# Designing a nanobody against a putative bacterial restriction endonuclease domain

Target, a putative restriction endonuclease domain-containing protein from bacteria: MILPGGFKLPNGAERSPDASWIHKDRWNSLTPAEKEKFAPLCPDFVAELMSPSDSLEKTRLKMQEYMENGARLGWLINRRQKQVEIYRPDQEVEILQNPQFLSGETILPDFTLDLTDIW

Starting nanobody, numbered sequentially rather than by an antibody scheme: QVQLVESGGGLVQAGGSLRLSCAASGRTSSIRSVGWFRQAQGKEREFVATILLRSGKTYYTNSVKGRFTISRDDATNTVYLQMNSLKPEDTAIYYCAALTLLSGIVSTNELIYDYWGQGTQVTVSS

Co-folded model of the target and the binder:
Amino acid sequence: MILPGGFKLPNGAERSPDASWIHKDRWNSLTPAEKEKFAPLCPDFVAELMSPSDSLEKTRLKMQEYMENGARLGWLINRRQKQVEIYRPDQEVEILQNPQFLSGETILPDFTLDLTDIW
Amino acid sequence: QVQLVESGGGLVQAGGSLRLSCAASGRTSSIRSVGWFRQAQGKEREFVATILLRSGKTYYTNSVKGRFTISRDDATNTVYLQMNSLKPEDTAIYYCAALTLLSGIVSTNELIYDYWGQGTQVTVSS
Repeated sequence: MILPGGFKLPNGAERSPDASWIHKDRWNSLTPAEKEKFAPLCPDFVAELMSPSDSLEKTRLKMQEYMENGARLGWLINRRQKQVEIYRPDQEVEILQNPQFLSGETILPDFTLDLTDIW
Repeated sequence: QVQLVESGGGLVQAGGSLRLSCAASGRTSSIRSVGWFRQAQGKEREFVATILLRSGKTYYTNSVKGRFTISRDDATNTVYLQMNSLKPEDTAIYYCAALTLLSGIVSTNELIYDYWGQGTQVTVSS
């Protein structure tokens, strides 16, 4: 499920990624009260779209935090530099310059970002 | 807070044409893409077509390629589905849906669309 909400990560941090996706079984295991505030889980997928005021280094730290807390795929999208960083658990960050498409991979089947619509 | 209203459904003979409209109101500047889904009686809702509003790019399910065209009129906040060469298998309730999360997302998964119309019936008689 794509949700514009906030999450309370296993490490206790409260985060509100620009985009997130959670497998429906995990989301449906929450009570209605938990869904109305910072949900006590880390999304399976997160994306951060940098605004001009965002620090790249602070955003990278958030991306690493998501991966350490259970996220399985993350996108850091830097529109100013037309650069994408792809985060996967226990792997080196993949940096793409001016890519056209991003795949949700096995985590988000049937889910593609057409970056030419963003740049 | 986006509201979507479909119109243009009806009864048509096989081989005929219909044009569906999806009029958007409310916070329409938040809409990144509009998709059409359909649900035949006794079946799961399925993806038909989508248009990315920034670029105008379009995507279609295979069974409608060459017969259906999705388009938009930005002045009226309306998206259209032109359906030509209609077949009895196209009979369904047609829903428009809006995605507001990210620009550029192409997905057939109905769960990522944030807003839905109430649907319009299309019936194709043989």

All structures and binding outcomes here are computed, and none is measured.

## Step 1: L101W and V106D

In the binder's CDR3, Leu101 rests against target Ile2 and Ala19, while Val106 forms a backbone hydrogen bond with target Thr112. With L101W and V106D, the binder's predicted hold loosens sharply. No reliable pose emerges. The bulky ring or the new charge could be responsible.

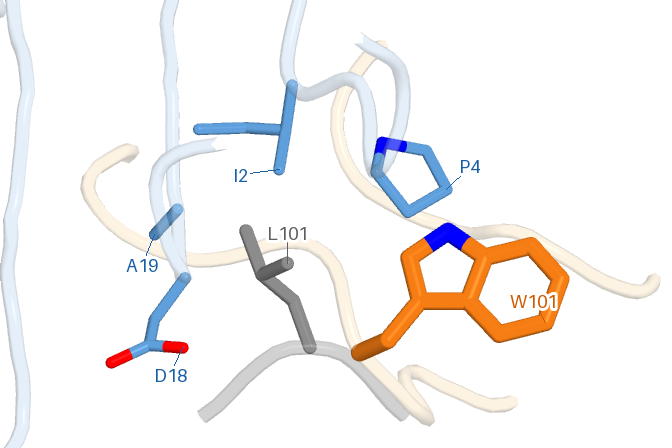
L101W, overlaid on the earlier pose near target Ile2 and Ala19, with the old side chain gray, the new one orange and target residues blue. The close-ups each come from a single predicted structure, whose polar contacts are dashed; some don't hold up in repeat predictions, and the text doesn't count them.

## Step 2: R54S

Arg54, in CDR2, lies against target Asp117 and hydrogen-bonds to its backbone, close to the like-charged target Arg79. Carrying R54S, the binder is expected to attach far less firmly. Its placement becomes uncertain, suggesting that the long arginine's grip on Asp117 outweighs any repulsion.

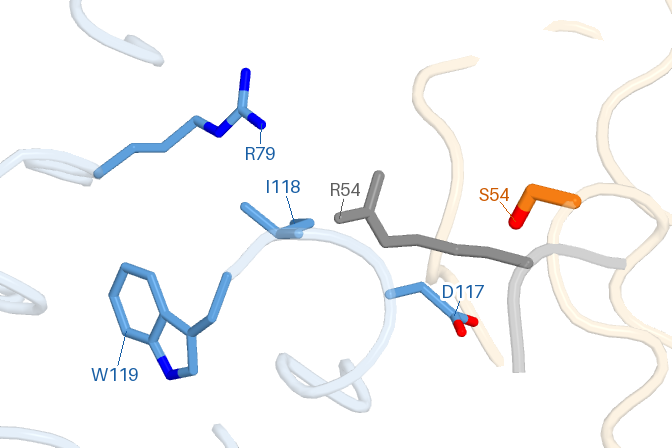
R54S near target Arg79 and Asp117.

## Step 3: S103R and I112P

In CDR3, Ser103 hydrogen-bonds to target Asp117, and Ile112 meets target Ile2 and Phe111. Changing them to arginine and proline is likely a major setback. The complex cannot be modelled with confidence. Arginine may crowd the site, or proline may distort the loop.

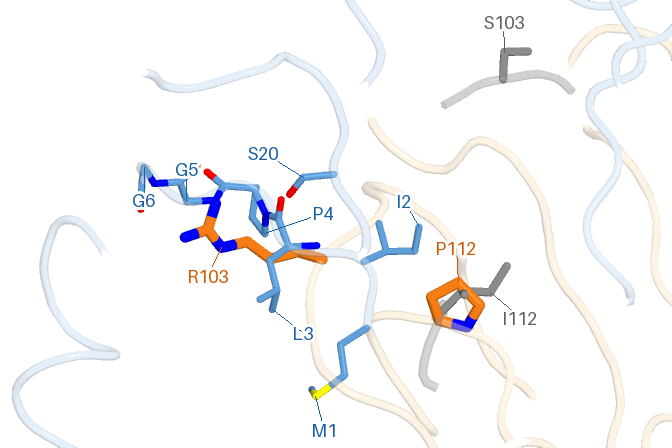
S103R and I112P, overlaid on the earlier pose near target Ile2 and Ser20.

## Step 4: R54S, K57R and I105V

Besides Arg54 at target Asp117, this step changes CDR2 Lys57, which salt-bridges to target Asp114 and hydrogen-bonds to Thr116, and CDR3 Ile105, which contacts target Phe111 and Leu113. The trio is a large predicted loss for binding, with no dependable pose. R54S does as much alone, so we learn little about its companions.

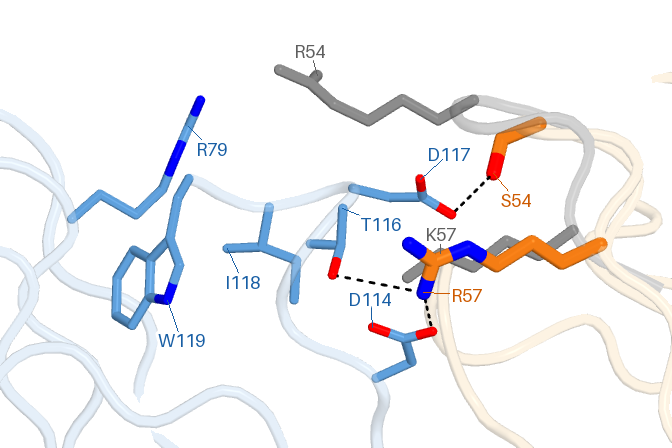
K57R and R54S near target Asp114, Thr116 and Asp117.

## Step 5: L102M

CDR3 Leu102 sits against target Ala19 and Leu49. With L102M, the modelled hold tightens, and this becomes the running best. Methionine keeps Leu49 and trades Ala19 for Leu113, although binder Ser103 loses its hydrogen bond to target Asp117. A flexible, unbranched chain probably fits this hydrophobic patch better.

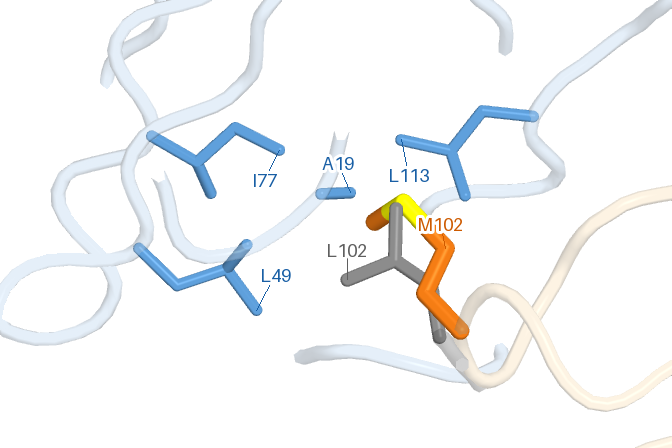
L102M among target Ala19, Leu49 and Leu113.

## Step 6: I105F

Binder Ile105 touches target Phe111 and Leu113. Carrying I105F, the binder is predicted to attach much less firmly. No convincing pose is found, perhaps because the ring needs more room than the site offers.

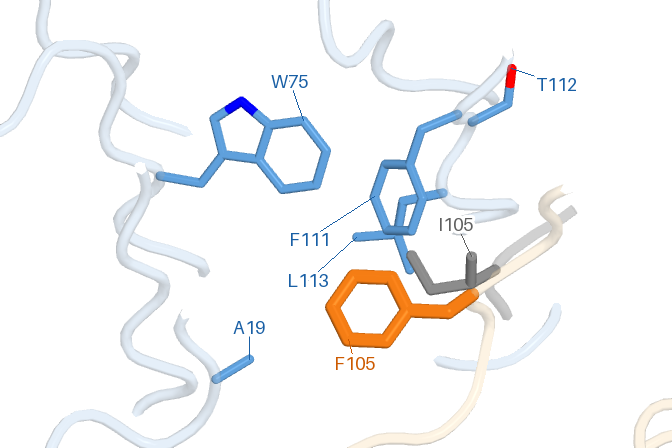
I105F near target Trp75, Phe111 and Leu113.

## Step 7: I105T

The same isoleucine, beside target Phe111 and Leu113, now becomes threonine. I105T is likely a severe setback, and the binding geometry is unresolved. Threonine keeps isoleucine's branch near the backbone and adds a hydroxyl, which may suit these nonpolar neighbours poorly.

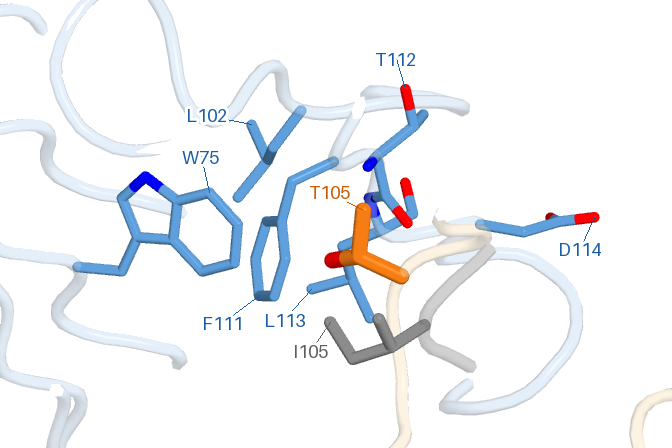
I105T, overlaid on the earlier pose near target Phe111 and Leu113.

## Step 8: S55H and I105M

CDR2 Ser55 hydrogen-bonds to target Asp117 through both backbone and side chain, while Ile105 still meets target Phe111 and Leu113. S55H with I105M is a heavy computed loss for binding. Without a trustworthy pose, we cannot tell whether the lost hydroxyl or the longer methionine matters more.

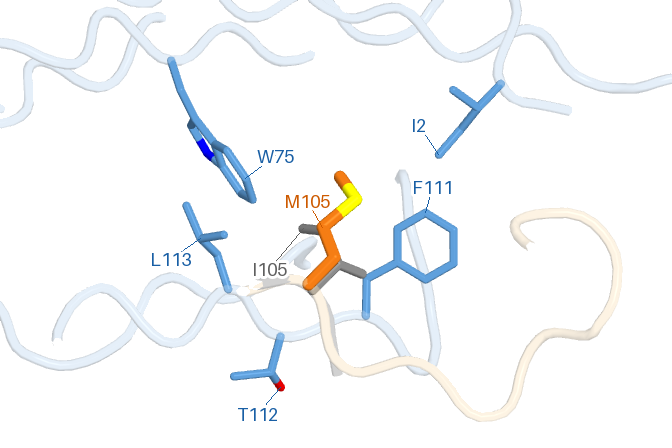
I105M near target Phe111 and Leu113.

## Step 9: K57R, I105A and L111E

Binder Lys57 engages target Asp114 and Thr116, Ile105 contacts target Phe111 and Leu113, and CDR3 Leu111 has no lasting partner. With all three changes, the predicted hold tightens, giving a new running best.

Arg57 keeps lysine's interactions, Ala105 retains only Phe111, and Glu111 grazes target Trp21. Binder Met102 leaves target Leu49 and gains Phe45 and Ala47, while binder Leu52 picks up target Asp114. Alanine may make room for methionine, though this step cannot apportion credit.

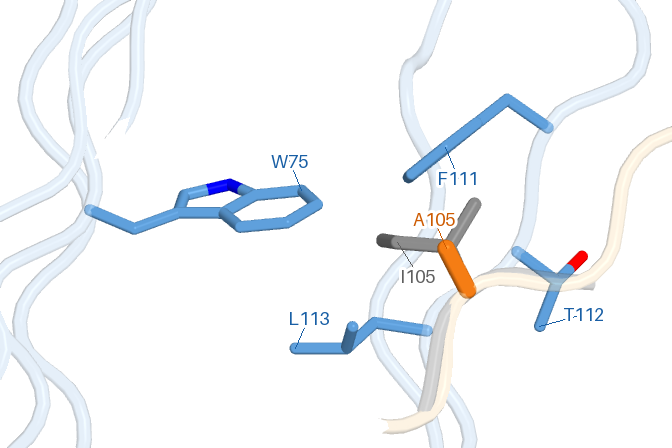
I105A near target Phe111 and Leu113.

## Step 10: L99I

CDR3 Leu99 makes no stable contact with the target. Carrying L99I, the binder is expected to attach far less firmly. Ile99 also stays clear, but its neighbours shift: Leu101 loses target Phe111, and Met102 exchanges target Ala19 and Ala47 for Phe111. Binder Glu111 gains a salt bridge to target Lys24, and Ile112 reaches target Ile2. The effect seems indirect, perhaps through loop shape.

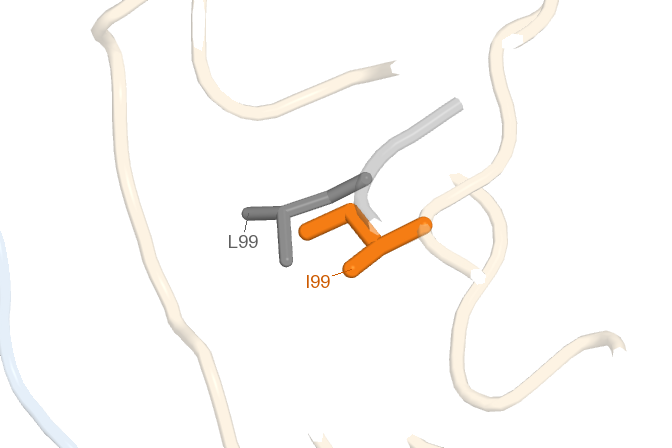
L99I, with no target residue close enough to draw.

## Step 11: R57E, M102I and D114I

Binder Arg57 pairs with target Asp114, and Met102 nestles among target Ala19, Phe45, Ala47, Trp75 and Leu113. The binder's own Asp114, in CDR3, has no steady partner. These three changes are likely a serious setback, yielding no credible pose. Glutamate would repel the target's aspartate, and branched isoleucine may fit methionine's pocket badly, but neither is tested alone.

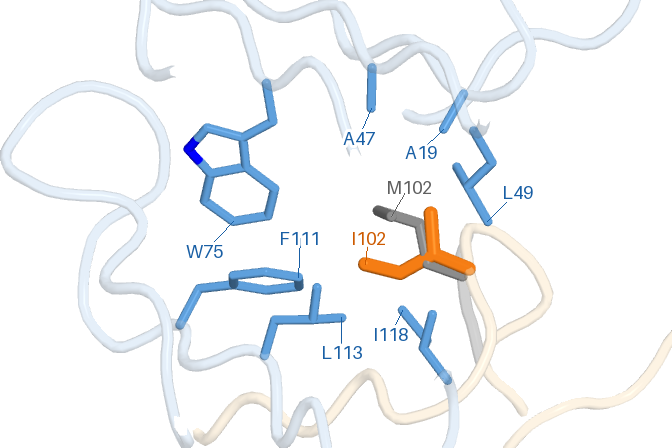
M102I, overlaid on the earlier pose near target Ala19, Ala47, Trp75 and Leu113.

## Step 12: S103G

In the running best, binder Ser103 again hydrogen-bonds to target Asp117. S103G is a large predicted loss for binding. Glycine only brushes target Leu113, Asp117 and Ile118, and binder Met102 loses target Phe45. Removing the hydroxyl and adding flexibility probably unsettles this stretch of loop.

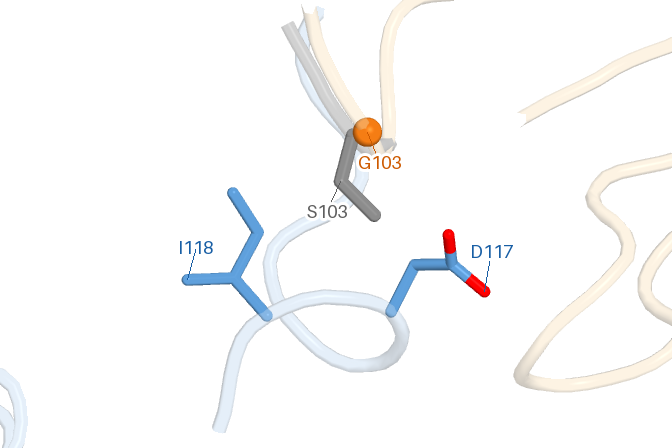
S103G near target Asp117 and Ile118.

## Step 13: L101F, T108R and E111L

Binder Leu101 now contacts target Ile2, Ser20 and Phe111. CDR3 Thr108 pairs backbones with target Asp110, and Glu111 skims target Trp21. With the three changes, the modelled hold loosens greatly.

Phe101 adds target Ala19 and Phe45, Arg108 keeps the backbone bond, and Leu111 lightly touches target Met1 and Trp21. However, binder Met102 loses Phe45, and Ser107 loses its bond to target Asp110. The ring may compete with methionine, though the other changes could contribute.

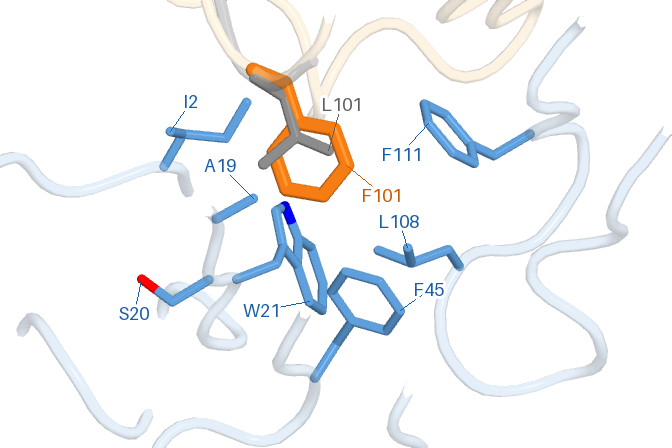
L101F among target Ile2, Ala19, Phe45 and Phe111.

## Step 14: S107T and I112R

CDR3 Ser107 hydrogen-bonds to the backbone of target Asp110 and touches Phe111, while Ile112 lies against target Trp21 and Phe111. Carrying both changes, the binder is predicted to attach much less firmly. Those contacts survive and Arg112 adds target Leu108, but binder Ser103 loses its bond to target Asp117. A charge on this nonpolar patch may be costly, although the contacts do not fully explain the drop.

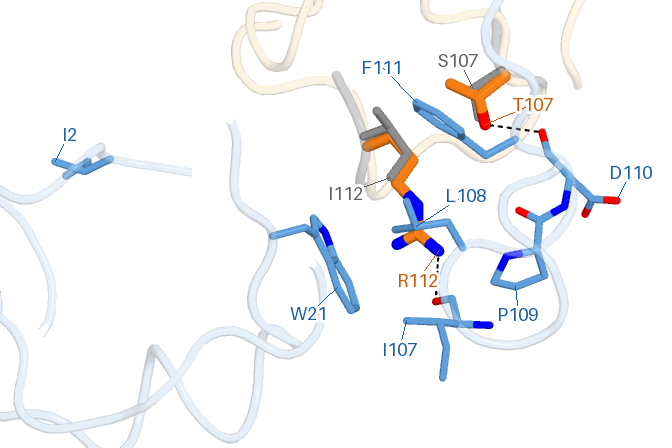
I112R and S107T near target Trp21, Asp110 and Phe111.

## Step 15: S55F, S103A and G104N

Binder Ser55, Ser103 and Gly104 all hydrogen-bond to target Asp117, and Gly104 also pairs backbones with target Asp114. Replacing all three is likely a setback.

Phe55 merely leans on Asp117, Ala103 grazes target Leu113, and Asn104 bonds to the Asp114 backbone and touches target Ile118. Binder Arg57 gains a salt bridge to Asp117, but Arg54 loses its bond there and Leu52 leaves both aspartates. Dismantling the hydrogen bonds around Asp117 probably outweighs the gains.

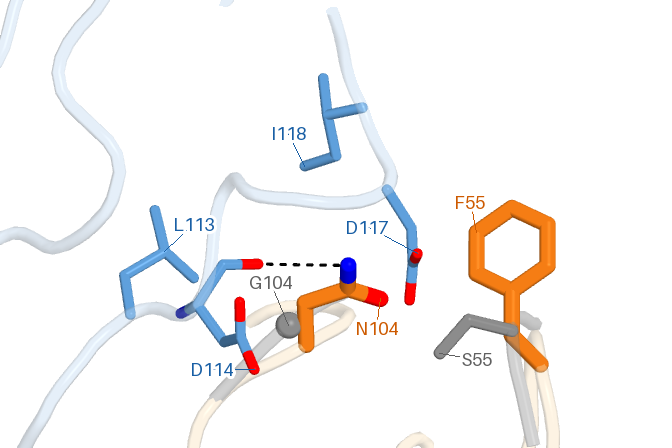
G104N and S55F near target Asp114, Asp117 and Ile118.

## Step 16: A105I

Binder Ala105 touches only target Phe111. Restoring isoleucine is a large computed loss for binding. Ile105 regains target Leu113, but binder Met102 loses target Phe45 and Ala47, and Leu52 loses target Asp114. This reversal isolates alanine's contribution to step 9 and supports the idea that it leaves space for methionine.

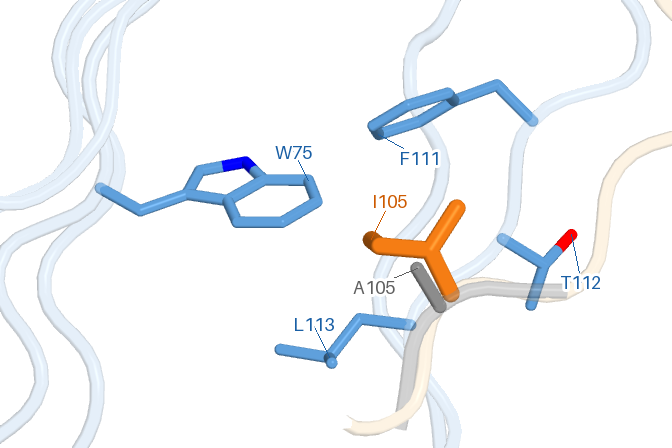
A105I near target Phe111 and Leu113.

## Step 17: R32K and L99I

Neither Arg32, in CDR1, nor Leu99 has a persistent target contact. With R32K and L99I, the predicted hold tightens, and the pair joins the running best. Both new residues also stay off the target, so contacts offer no explanation. L99I alone fares badly in step 10, so Lys32 matters in this combination, but it is never tested by itself.

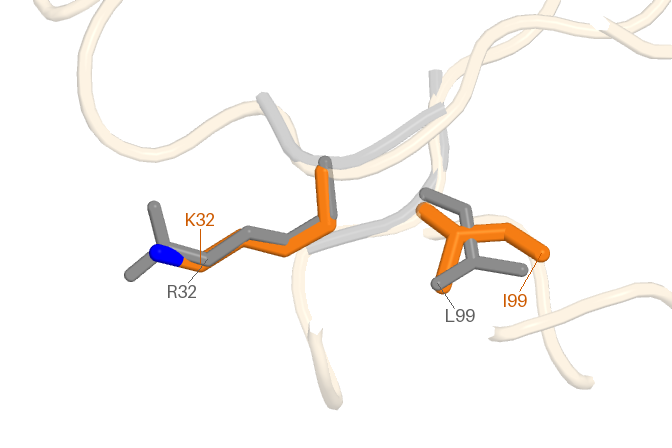
L99I and R32K, with no target residue close enough to draw.

## Step 18: S107E and N109D

Binder Ser107 bonds to the backbone of target Asp110 and touches Phe111, while CDR3 Asn109 bonds to the backbone of target Pro109. Carrying S107E and N109D, the binder is expected to attach far less firmly, and no clear pose remains. Both changes replace hydrogen-bond donors with negative charges near Asp110, a plausible source of repulsion.

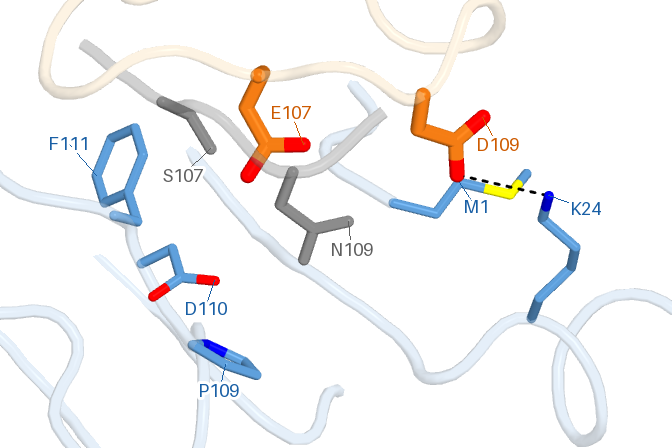
S107E and N109D near target Pro109, Asp110 and Phe111.

## What this target wants from a binder

The best design comes from step 17 and carries R32K, K57R, L99I, L102M, I105A and L111E. It has a confidently modelled interface and is predicted to bind far better than the start.

Its sequence: QVQLVESGGGLVQAGGSLRLSCAASGRTSSIKSVGWFRQAQGKEREFVATILLRSGRTYYTNSVKGRFTISRDDATNTVYLQMNSLKPEDTAIYYCAAITLMSGAVSTNEEIYDYWGQGTQVTVSS

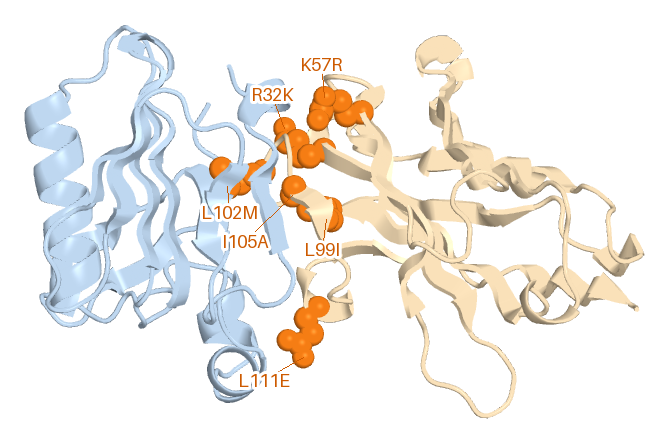
The final complex, with the target pale blue, the binder pale orange and side chains that differ from the start as orange spheres.

The predictions favor a CDR3 that follows target residues 109 to 114, with binder Gly104 and Val106 through Asn109 hydrogen-bonding to their backbone. Target Asp117 is best served by small hydrogen-bonding residues at binder positions 55, 103 and 104, alongside Arg54. Target Asp114 suits a positive side chain at binder position 57, supported by Tyr59.

On the hydrophobic surface, the predictions favor flexible Met102 with small Ala105 beside it, and aliphatic Leu101 and Ile112 against target Phe111. Ile99 is favored only together with Lys32.

They argue against larger side chains at binder position 105 and against trimming Arg54 or Ser103. Less certainly, since these changes come in groups, they disfavor aromatic rings at 55 and 101, proline or arginine at 112, and acidic residues facing the target's aspartates.